A phenylalanine lying exposed on a strand, in a neighborhood crowded with arginines, is the most distinctive feature of this site. The target is a single-stranded DNA-binding protein from Actinomycetota, and the sequence shown may be only one domain of it. Proteins of this family hold and protect single-stranded DNA while it is copied and repaired.

Target sequence: MRLHGRWQGALERELPSGDRLVTARVVVARPEGGVDALDCAVWPPGLRRRVLAWADGTQVEVAGSLRRRFFRTPAGAASRYEVQVQQIRRAPGPRGRRAATS

The binder is a nanobody, numbered here sequentially along the chain rather than by an antibody scheme.

Starting binder sequence: QVQLQESGGGLVQAGGSLRLSCAASGRTSIIAFMGWFRQAPGKEREFVAAIHWSGGDTYDADSVKGRFAISRDNAKNTVYLQMNSLKPEDTAVYYCAASEDENWTSDTSPNTYWGQGTQVTVSS

Modelled complex:
């Protein structure tokens, strides 16, 4: 899947296994108004270093796979959807975009 | 690796409100869940509420549903428990807890860090 939106809330996480990731959201505007916030997980070290350097609100393009993760809580079983990020880049704003005609 | 510091406990009349805070410090990158448990005298410690740290989803025990609300401020590494419509039965020591594991099923789960507890007393 591909997403365009604002990168928000990047947080480095360390699992009990010692594996590391960055979690964040991509905030996507709806055509009818309002937003959708999609949880993202970034595993590759190079991508993690890149996204940790970005400020909240950075416009991004994301390509990745949607995953449903299951876990247990004290209130019972639960799941969350997240995008496992395969590629991510800053998408220039209208004035920062390198135009093909320029 | 993680230290938890609770605050906000005290004495309150039935029907009143109280807000607990819990600040996490140390190696906070390992936190997957945070939450609250409570223990009344002579009873086992019981689950109150939890929040998925990165996702923000919340989970409440049935006994507090509609009355208590857990929330977070990731920038401050802090969770809050807003307690409304308090009853004498809510009197307990409230413990903040943090889990390294998303699979966090009880107060005896491994990889759990605990605060010192804060007393909440609800008078009739």
């Amino acid at each position: 899947m591909r997403l365009h939106g604002r990168w928000q809330g990047a947080l480095e996480r360390e699992l009990p296994s010692g594996d590391r990731l960055v979690t964040a959201r991509v905030v996507v505007a709806r055509p009818e108004g309002g937003v959708d916030a999609l949880d993202c997980a970034v595993w590759p070290p190079g991508l993690r270093r890149r996204v940790l350097a970005w400020a909240d609100g950075t416009q991004v393009e994301v390509a990745g796979s949607l995953r449903r993760r299951f876990f247990r809580t004290p209130a019972g079983a639960a799941s969350r959807y997240e995008v496992q990020v395969q590629q991510i880049r800053r998408a220039p704003g209208p004035r920062g975009r390198r135009a093909a005609t320029s | 690796q993680v230290q938890l510091q609770e605050s906000g406990g005290g004495l309150v009349q039935a029907g009143g409100s109280l807000r607990l805070s819990c600040a996490a410090s140390g190696r906070t990158s390992i936190i997957a869940f945070m939450g609250w448990f409570r223990q009344a005298p002579g009873k086992e410690r019981e689950f109150v509420a939890a929040i998925h740290w990165s996702g923000g989803d919340t989970y409440d025990a049935d006994s507090v549903k509609g009355r208590f609300a857990i929330s977070r401020d990731n920038a401050k590494n802090t969770v809050y428990l807003q307690m409304n419509s308090l009853k004498p039965e809510d009197t307990a020591v409230y413990y903040c807890a943090a889990s390294e594991d998303e699979n966090w099923t009880s107060d005896t789960s491994p990889n759990t860090y605990w605060g010192q507890g804060t007393q909440v007393t609800v008078s009739s």

The exposed phenylalanine is F71 of the target. Around it lie target arginines R13, R25, R69, R72 and R80, two acidic residues, E14 and D39, and a loop holding T73, P74 and A75. In the starting design, binder residues F33 and H52 rest against F71, and N103 and W104 in CDR3 hydrogen-bond to the backbone of R72. In CDR1, R27 forms a salt bridge with E14, while S29, I30 and I31 make backbone hydrogen bonds to R13. In CDR2, D57 pairs with R80 and Y59 lies against T73 and A78. Nothing here is measured in a laboratory: the structures are predicted, and each effect is called from how a structure prediction model scores the interface.

The first variant is I30->R, in CDR1. Predicted affinity is lower, so the starting design remains the best design so far. I30 touches E14 and makes a backbone hydrogen bond to R13. R30 stays against E14 and adds a salt bridge to it, but the bond to R13 is gone. F33 also gains contact with T73. The new charge pair probably doesn't repay the lost backbone bond, especially as R27 already pairs with E14.

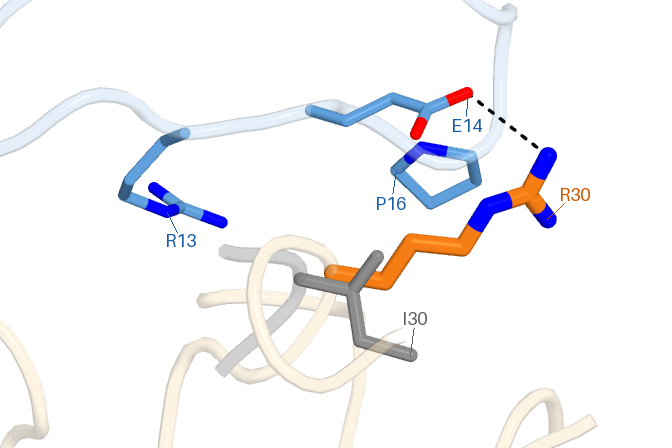
Close-up of I30->R, with the old side chain in gray, the new one in orange and target residues R13, E14 and P16 in blue. In every panel, a dashed line is a polar contact in that particular model; only those that persist from model to model count as bonds in the text.

The next variant combines I30->Q + I31->Q + Y59->S + E100->W, spanning all three CDRs. Predicted affinity is far lower, and the starting design is kept. Before the changes, I30 and I31 hold R13 through their backbones, Y59 covers T73 and A78, and E100 sits at the fringe near R13 and P16. Afterwards the model can't place the binder with confidence, so there are no new contacts to read. Both isoleucines lose their greasy side chains and Y59 loses its ring, but the four changes come together and none can be singled out.

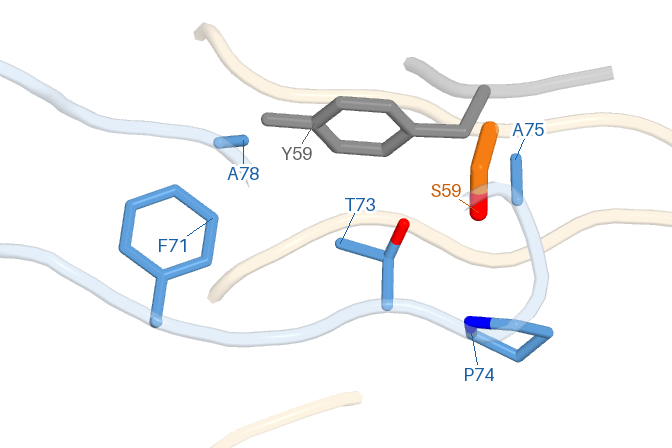
Close-up of Y59->S, with target residues F71, T73, P74, A75 and A78.

G55->S is a single change in CDR2. Predicted affinity is lower; the starting design stays in place. G55 has only marginal contact with R80, and S55 rests against it more fully. Elsewhere F33 reaches T73, and E102 swaps its salt bridge with R69 for one with R13. On paper this is a gain, so the contacts don't explain the drop.

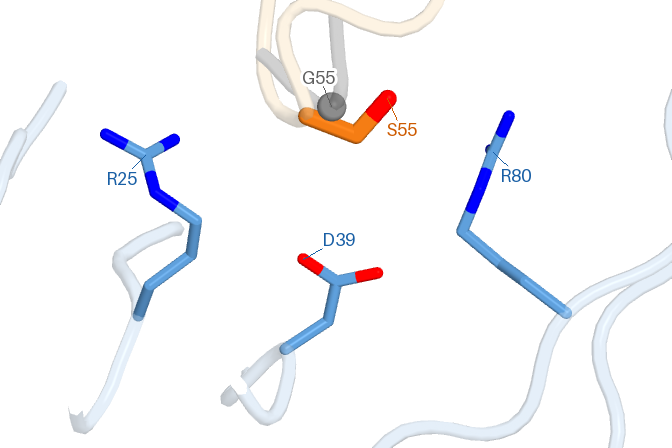
Close-up of G55->S, with target residues R25, D39 and R80.

The following variant, also built on the starting design, is S29->L + H52->Y + G55->Y + S106->G. Predicted affinity is higher, and this becomes the best design so far. The largest difference in contacts is at position 55. Where glycine had almost nothing, Y55 lies against T23, D39, C40, R80 and E82, and its side chain hydrogen-bonds to E82 and to the backbone of C40. Its own backbone bonds to R25.

At position 29, leucine touches E12 and keeps the paired backbone bond with E14, but the one to R13 is lost. Y52 stays on R80 and leaves F71. G106, like S106, is only near P74. F33 gains T73, F37 gains P74 and S54 gains a hydrogen bond to T23, while I30 loses its bond to R13 and its contact with E14, and Y59 loses A78. A large side chain that is both aromatic and polar seems to suit the surface facing position 55, though this variant alone can't divide the credit among its four changes.

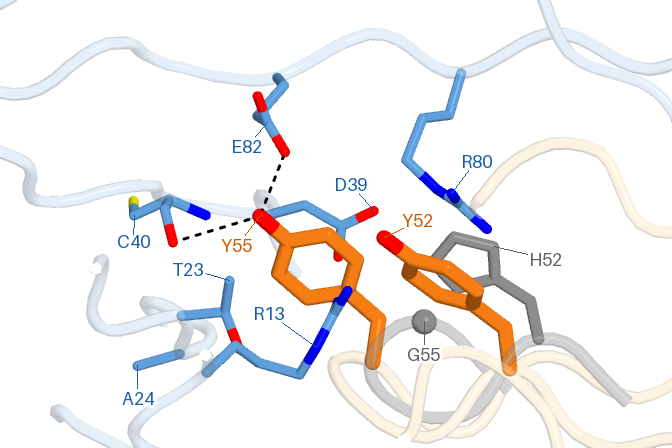
Close-up of G55->Y and H52->Y, with target residues R13, T23, A24, D39, C40, R80 and E82.

S54->H changes the residue just before Y55. Predicted affinity is lower, so the four-change design is carried forward. S54 hydrogen-bonds to R13 and T23. H54 keeps the bond to T23 and spreads over L11, R13 and T23, but no longer bonds to R13. I30 regains E14, and Y52 gains F71 and a hydrogen bond to R69. Against that, Y55 loses its bond to the backbone of C40 and D57 loses a salt bridge with R25. The bulkier ring may gain surface at the expense of its neighbors' polar contacts.

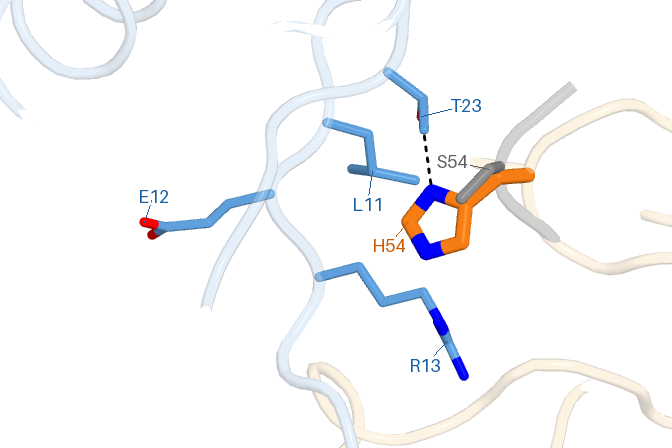
Close-up of S54->H, with target residues L11, E12, R13 and T23.

Now four changes together: R27->W + Y52->E + Y55->T + Y59->L. Predicted affinity is far lower, and the best design so far doesn't change. Before them, R27 pairs with E14, Y52 lies on R80, Y55 holds its broad set of contacts from T23 to E82, and Y59 rests on T73. Afterwards no binding arrangement is predicted with confidence. The variant removes a positive charge facing E14 and three aromatic rings from CDR2, but it can't say which loss matters most.

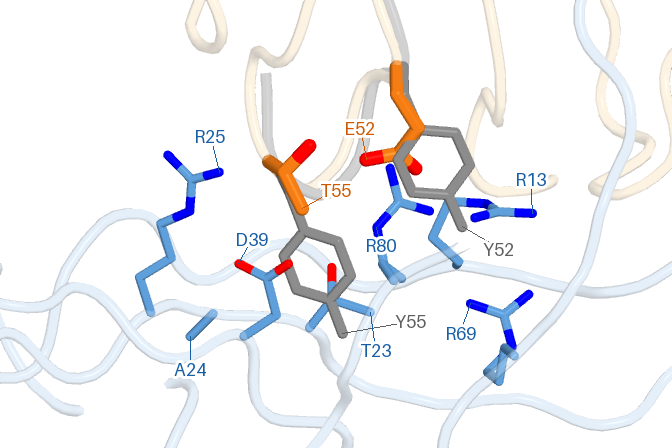
Close-up of Y55->T and Y52->E, with the variant laid onto the earlier design's pose and target residues R13, T23, A24, R25, D39, R69 and R80.

Y52->Q tests one of those positions alone. Predicted affinity is about the same, and the version with Y52 is kept. Y52 lies against R80; Q52 hydrogen-bonds to it instead. F33 loses T73 and F37 loses P74. Glutamine's polar side chain can apparently replace the ring's contact with R80, at least within what the prediction can resolve.

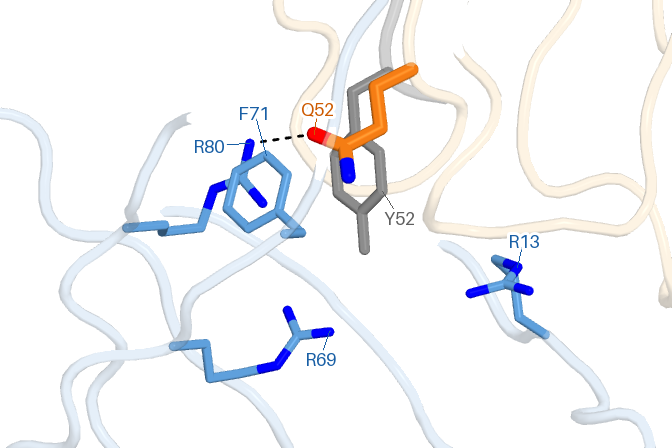
Close-up of Y52->Q, with target residues R13, R69, F71 and R80.

E102->W falls in CDR3. Predicted affinity is lower; the best design so far still has E102. The glutamate forms salt bridges with both R13 and R69. W102 instead lies on T23, D39 and F71, and the whole binder shifts on the target. With that shift, R27 loses its salt bridge with E14, and L29 exchanges its contacts with E12 and E14 for D56 and a backbone bond to R25. I31 also bonds to R25 through its backbone. The likely reason is charge: tryptophan finds a surface to cover but can't pair with arginines.

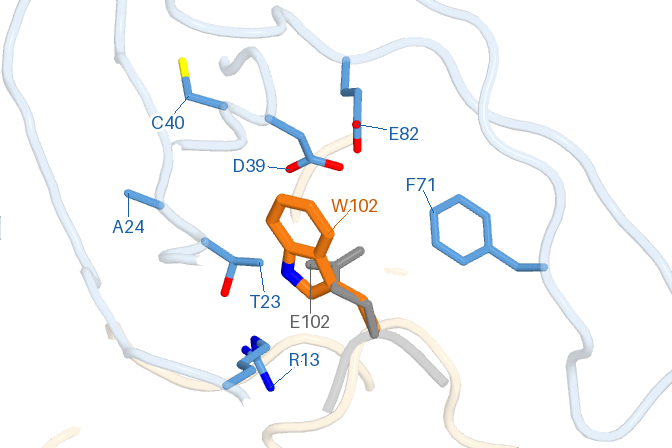
Close-up of E102->W, with the old binder laid onto the new pose and target residues R13, T23, A24, D39, C40, F71 and E82.

Y55->G returns position 55 to the starting residue while everything else stays. Predicted affinity is lower, and Y55 remains. Glycine is left with slight contact to D39 and R80, and every hydrogen bond made by Y55 disappears. D57 also loses its salt bridge with R25. Y52 gains a bond to R13 and Y59 regains A78, which doesn't make up the difference. Because this is a single change, it indicates that Y55 itself contributes in this design, presumably because glycine has no side chain to fill the space.

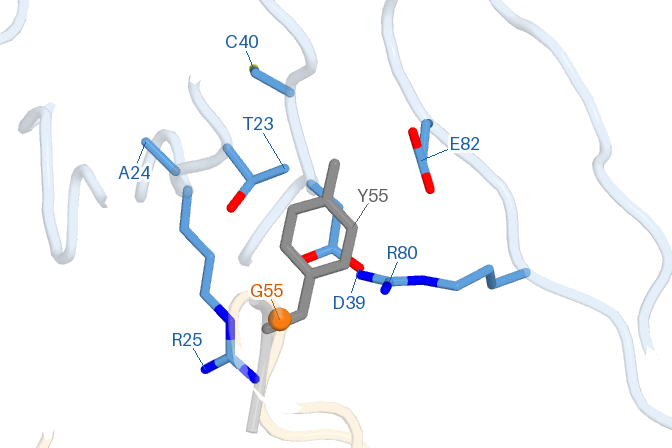
Close-up of Y55->G, with target residues T23, A24, R25, D39, C40, R80 and E82.

I30->K brings a positive charge to position 30 again, now in the improved design. Predicted affinity is higher, and K30 is carried forward. Here I30 is only on the edge of E14, without the backbone bond to R13 it had at the start. K30 lies against E14 and forms a salt bridge with it, and Y59 gains contact with F71. Opposite charges attract, and this time no bond to R13 is given up, which may be why lysine fares differently from the earlier arginine. The two were tried in different designs, so they aren't a direct comparison.

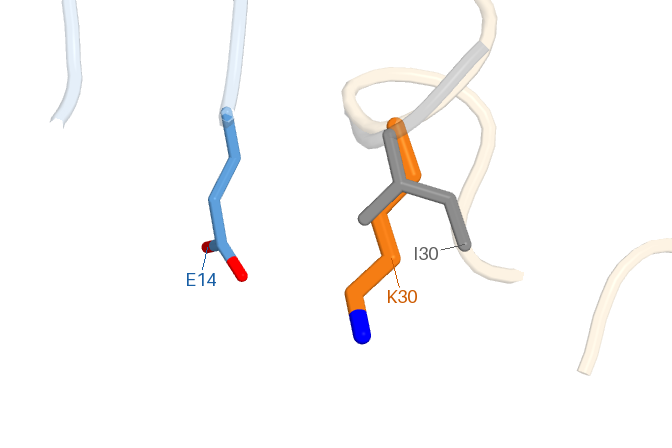
Close-up of I30->K, with target residue E14.

T28->I is also in CDR1, two positions before K30. Predicted affinity is higher, and I28 joins the best design so far. Neither threonine nor isoleucine has a steady contact with the target, so the contacts offer no explanation. An indirect effect on the shape of the loop is possible but not shown.

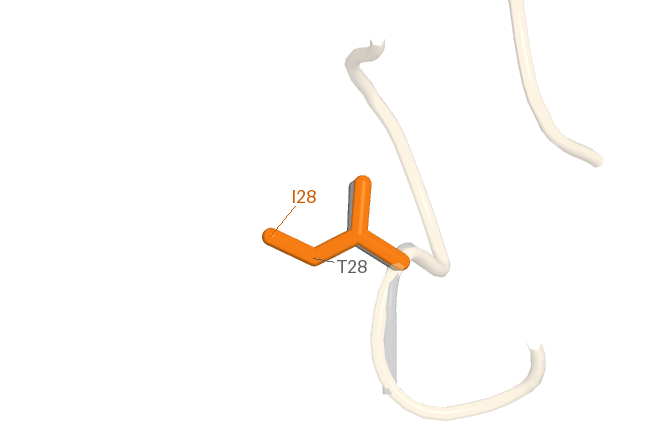
Close-up of T28->I, with no target residue close enough to be drawn.

L29->F enlarges the side chain at position 29. Predicted affinity is lower, so L29 stays. In the current best design L29 makes backbone hydrogen bonds with R13 and E14 and rests against E14. F29 shows the same contacts, and nothing in them accounts for the loss.

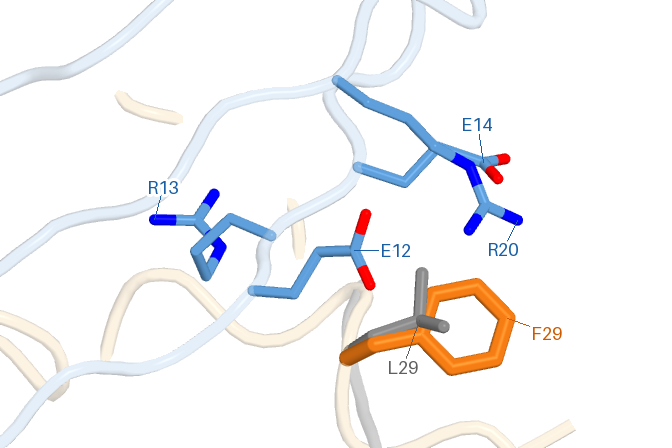
Close-up of L29->F, with target residues E12, R13, E14 and R20.

L29->V trims the same side chain instead. Predicted affinity is essentially unchanged, and L29 is retained. V29 keeps both backbone bonds and touches E12 rather than E14, while S54 loses its bond to R13. A smaller greasy side chain seems to be tolerated here.

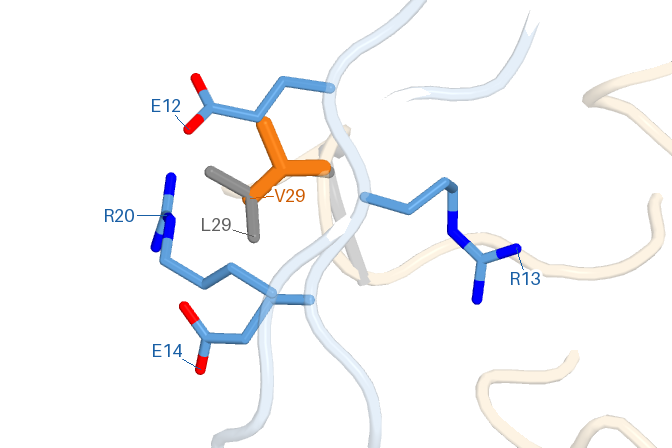
Close-up of L29->V, with target residues E12, R13, E14 and R20.

Y59->I is at the far end of CDR2. Predicted affinity is lower, and Y59 is kept. The tyrosine touches F71 and T73; I59 keeps only T73. Y55 adds contact with A24 and R25, and D57 regains a salt bridge with R25, yet the balance is still unfavorable. Losing an aromatic ring beside F71 is the probable cost.

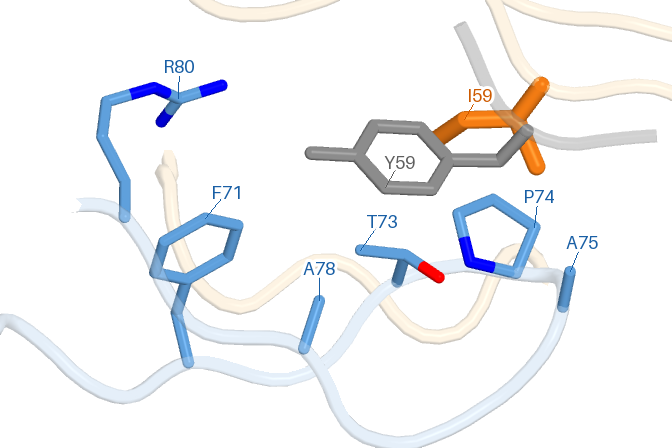
Close-up of Y59->I, with target residues F71, T73, P74, A75, A78 and R80.

L29->N puts a polar side chain at position 29. Predicted affinity is lower, leaving L29 in place. N29 keeps the paired backbone bond with E14 but loses the one to R13 and the contact with E14's side, and S54 also loses its bond to R13. Valine keeps the backbone bond to R13 and holds level, so that bond may matter, though phenylalanine shows that keeping it isn't enough.

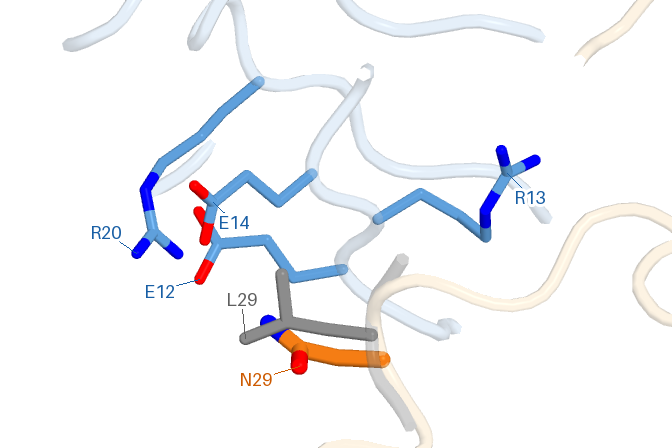
Close-up of L29->N, with target residues E12, R13, E14 and R20.

Y55->D replaces the tyrosine with a small acid. Predicted affinity is far lower, and Y55 stays. D55 forms a salt bridge with R80, but it sits near the like charge of D39 and gives up T23, C40 and E82. D57 loses its own salt bridge with R80, and S54 its bond to R13. One new charge pair is probably poor payment for the tyrosine's broad contact.

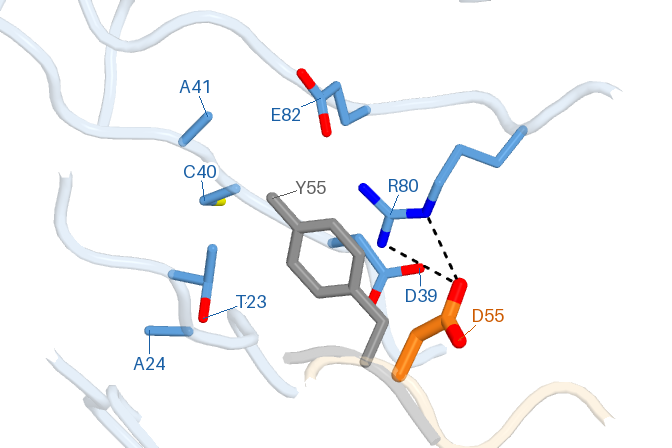
Close-up of Y55->D, with target residues T23, A24, D39, C40, A41, R80 and E82.

The overall best is therefore the starting design with T28->I, S29->L, I30->K, H52->Y, G55->Y and S106->G. Its predicted affinity is far higher than the starting design's, and its interface is predicted with confidence.

Final binder sequence: QVQLQESGGGLVQAGGSLRLSCAASGRILKIAFMGWFRQAPGKEREFVAAIYWSYGDTYDADSVKGRFAISRDNAKNTVYLQMNSLKPEDTAVYYCAASEDENWTGDTSPNTYWGQGTQVTVSS

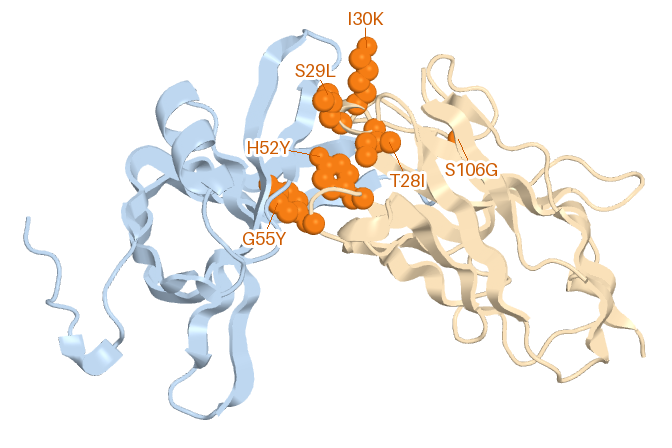
The whole final complex, with the target in pale blue, the binder in pale orange and the side chains that differ from the start as orange spheres.

What this target wants, as far as the predictions favor it, is a broad aromatic residue in CDR2 and well-placed charges around it. Position 55 carries the most: tyrosine reaches T23, D39, C40, R80 and E82, while glycine and aspartate both do worse in its place. Position 59 favors tyrosine, beside F71 and T73. Position 52 is more forgiving, since tyrosine and glutamine both satisfy R80. Position 54 favors small, polar serine over histidine.

In CDR1, position 30 favors lysine facing E14, provided no backbone bond to R13 is lost for it. Position 29 favors a mid-sized greasy side chain, leucine or valine, over phenylalanine or asparagine. Isoleucine at 28 helps for reasons the contacts don't show. In CDR3, E102 should keep its negative charge near the arginines, and N103 and W104 hold the backbone of R72 throughout the final design.

The things to avoid are an acid near D39, a bulky neutral residue in place of E102, and the loss of several contact residues at once. The two variants that lose their predicted placement each change four positions, so they warn against the combinations without condemning any single change.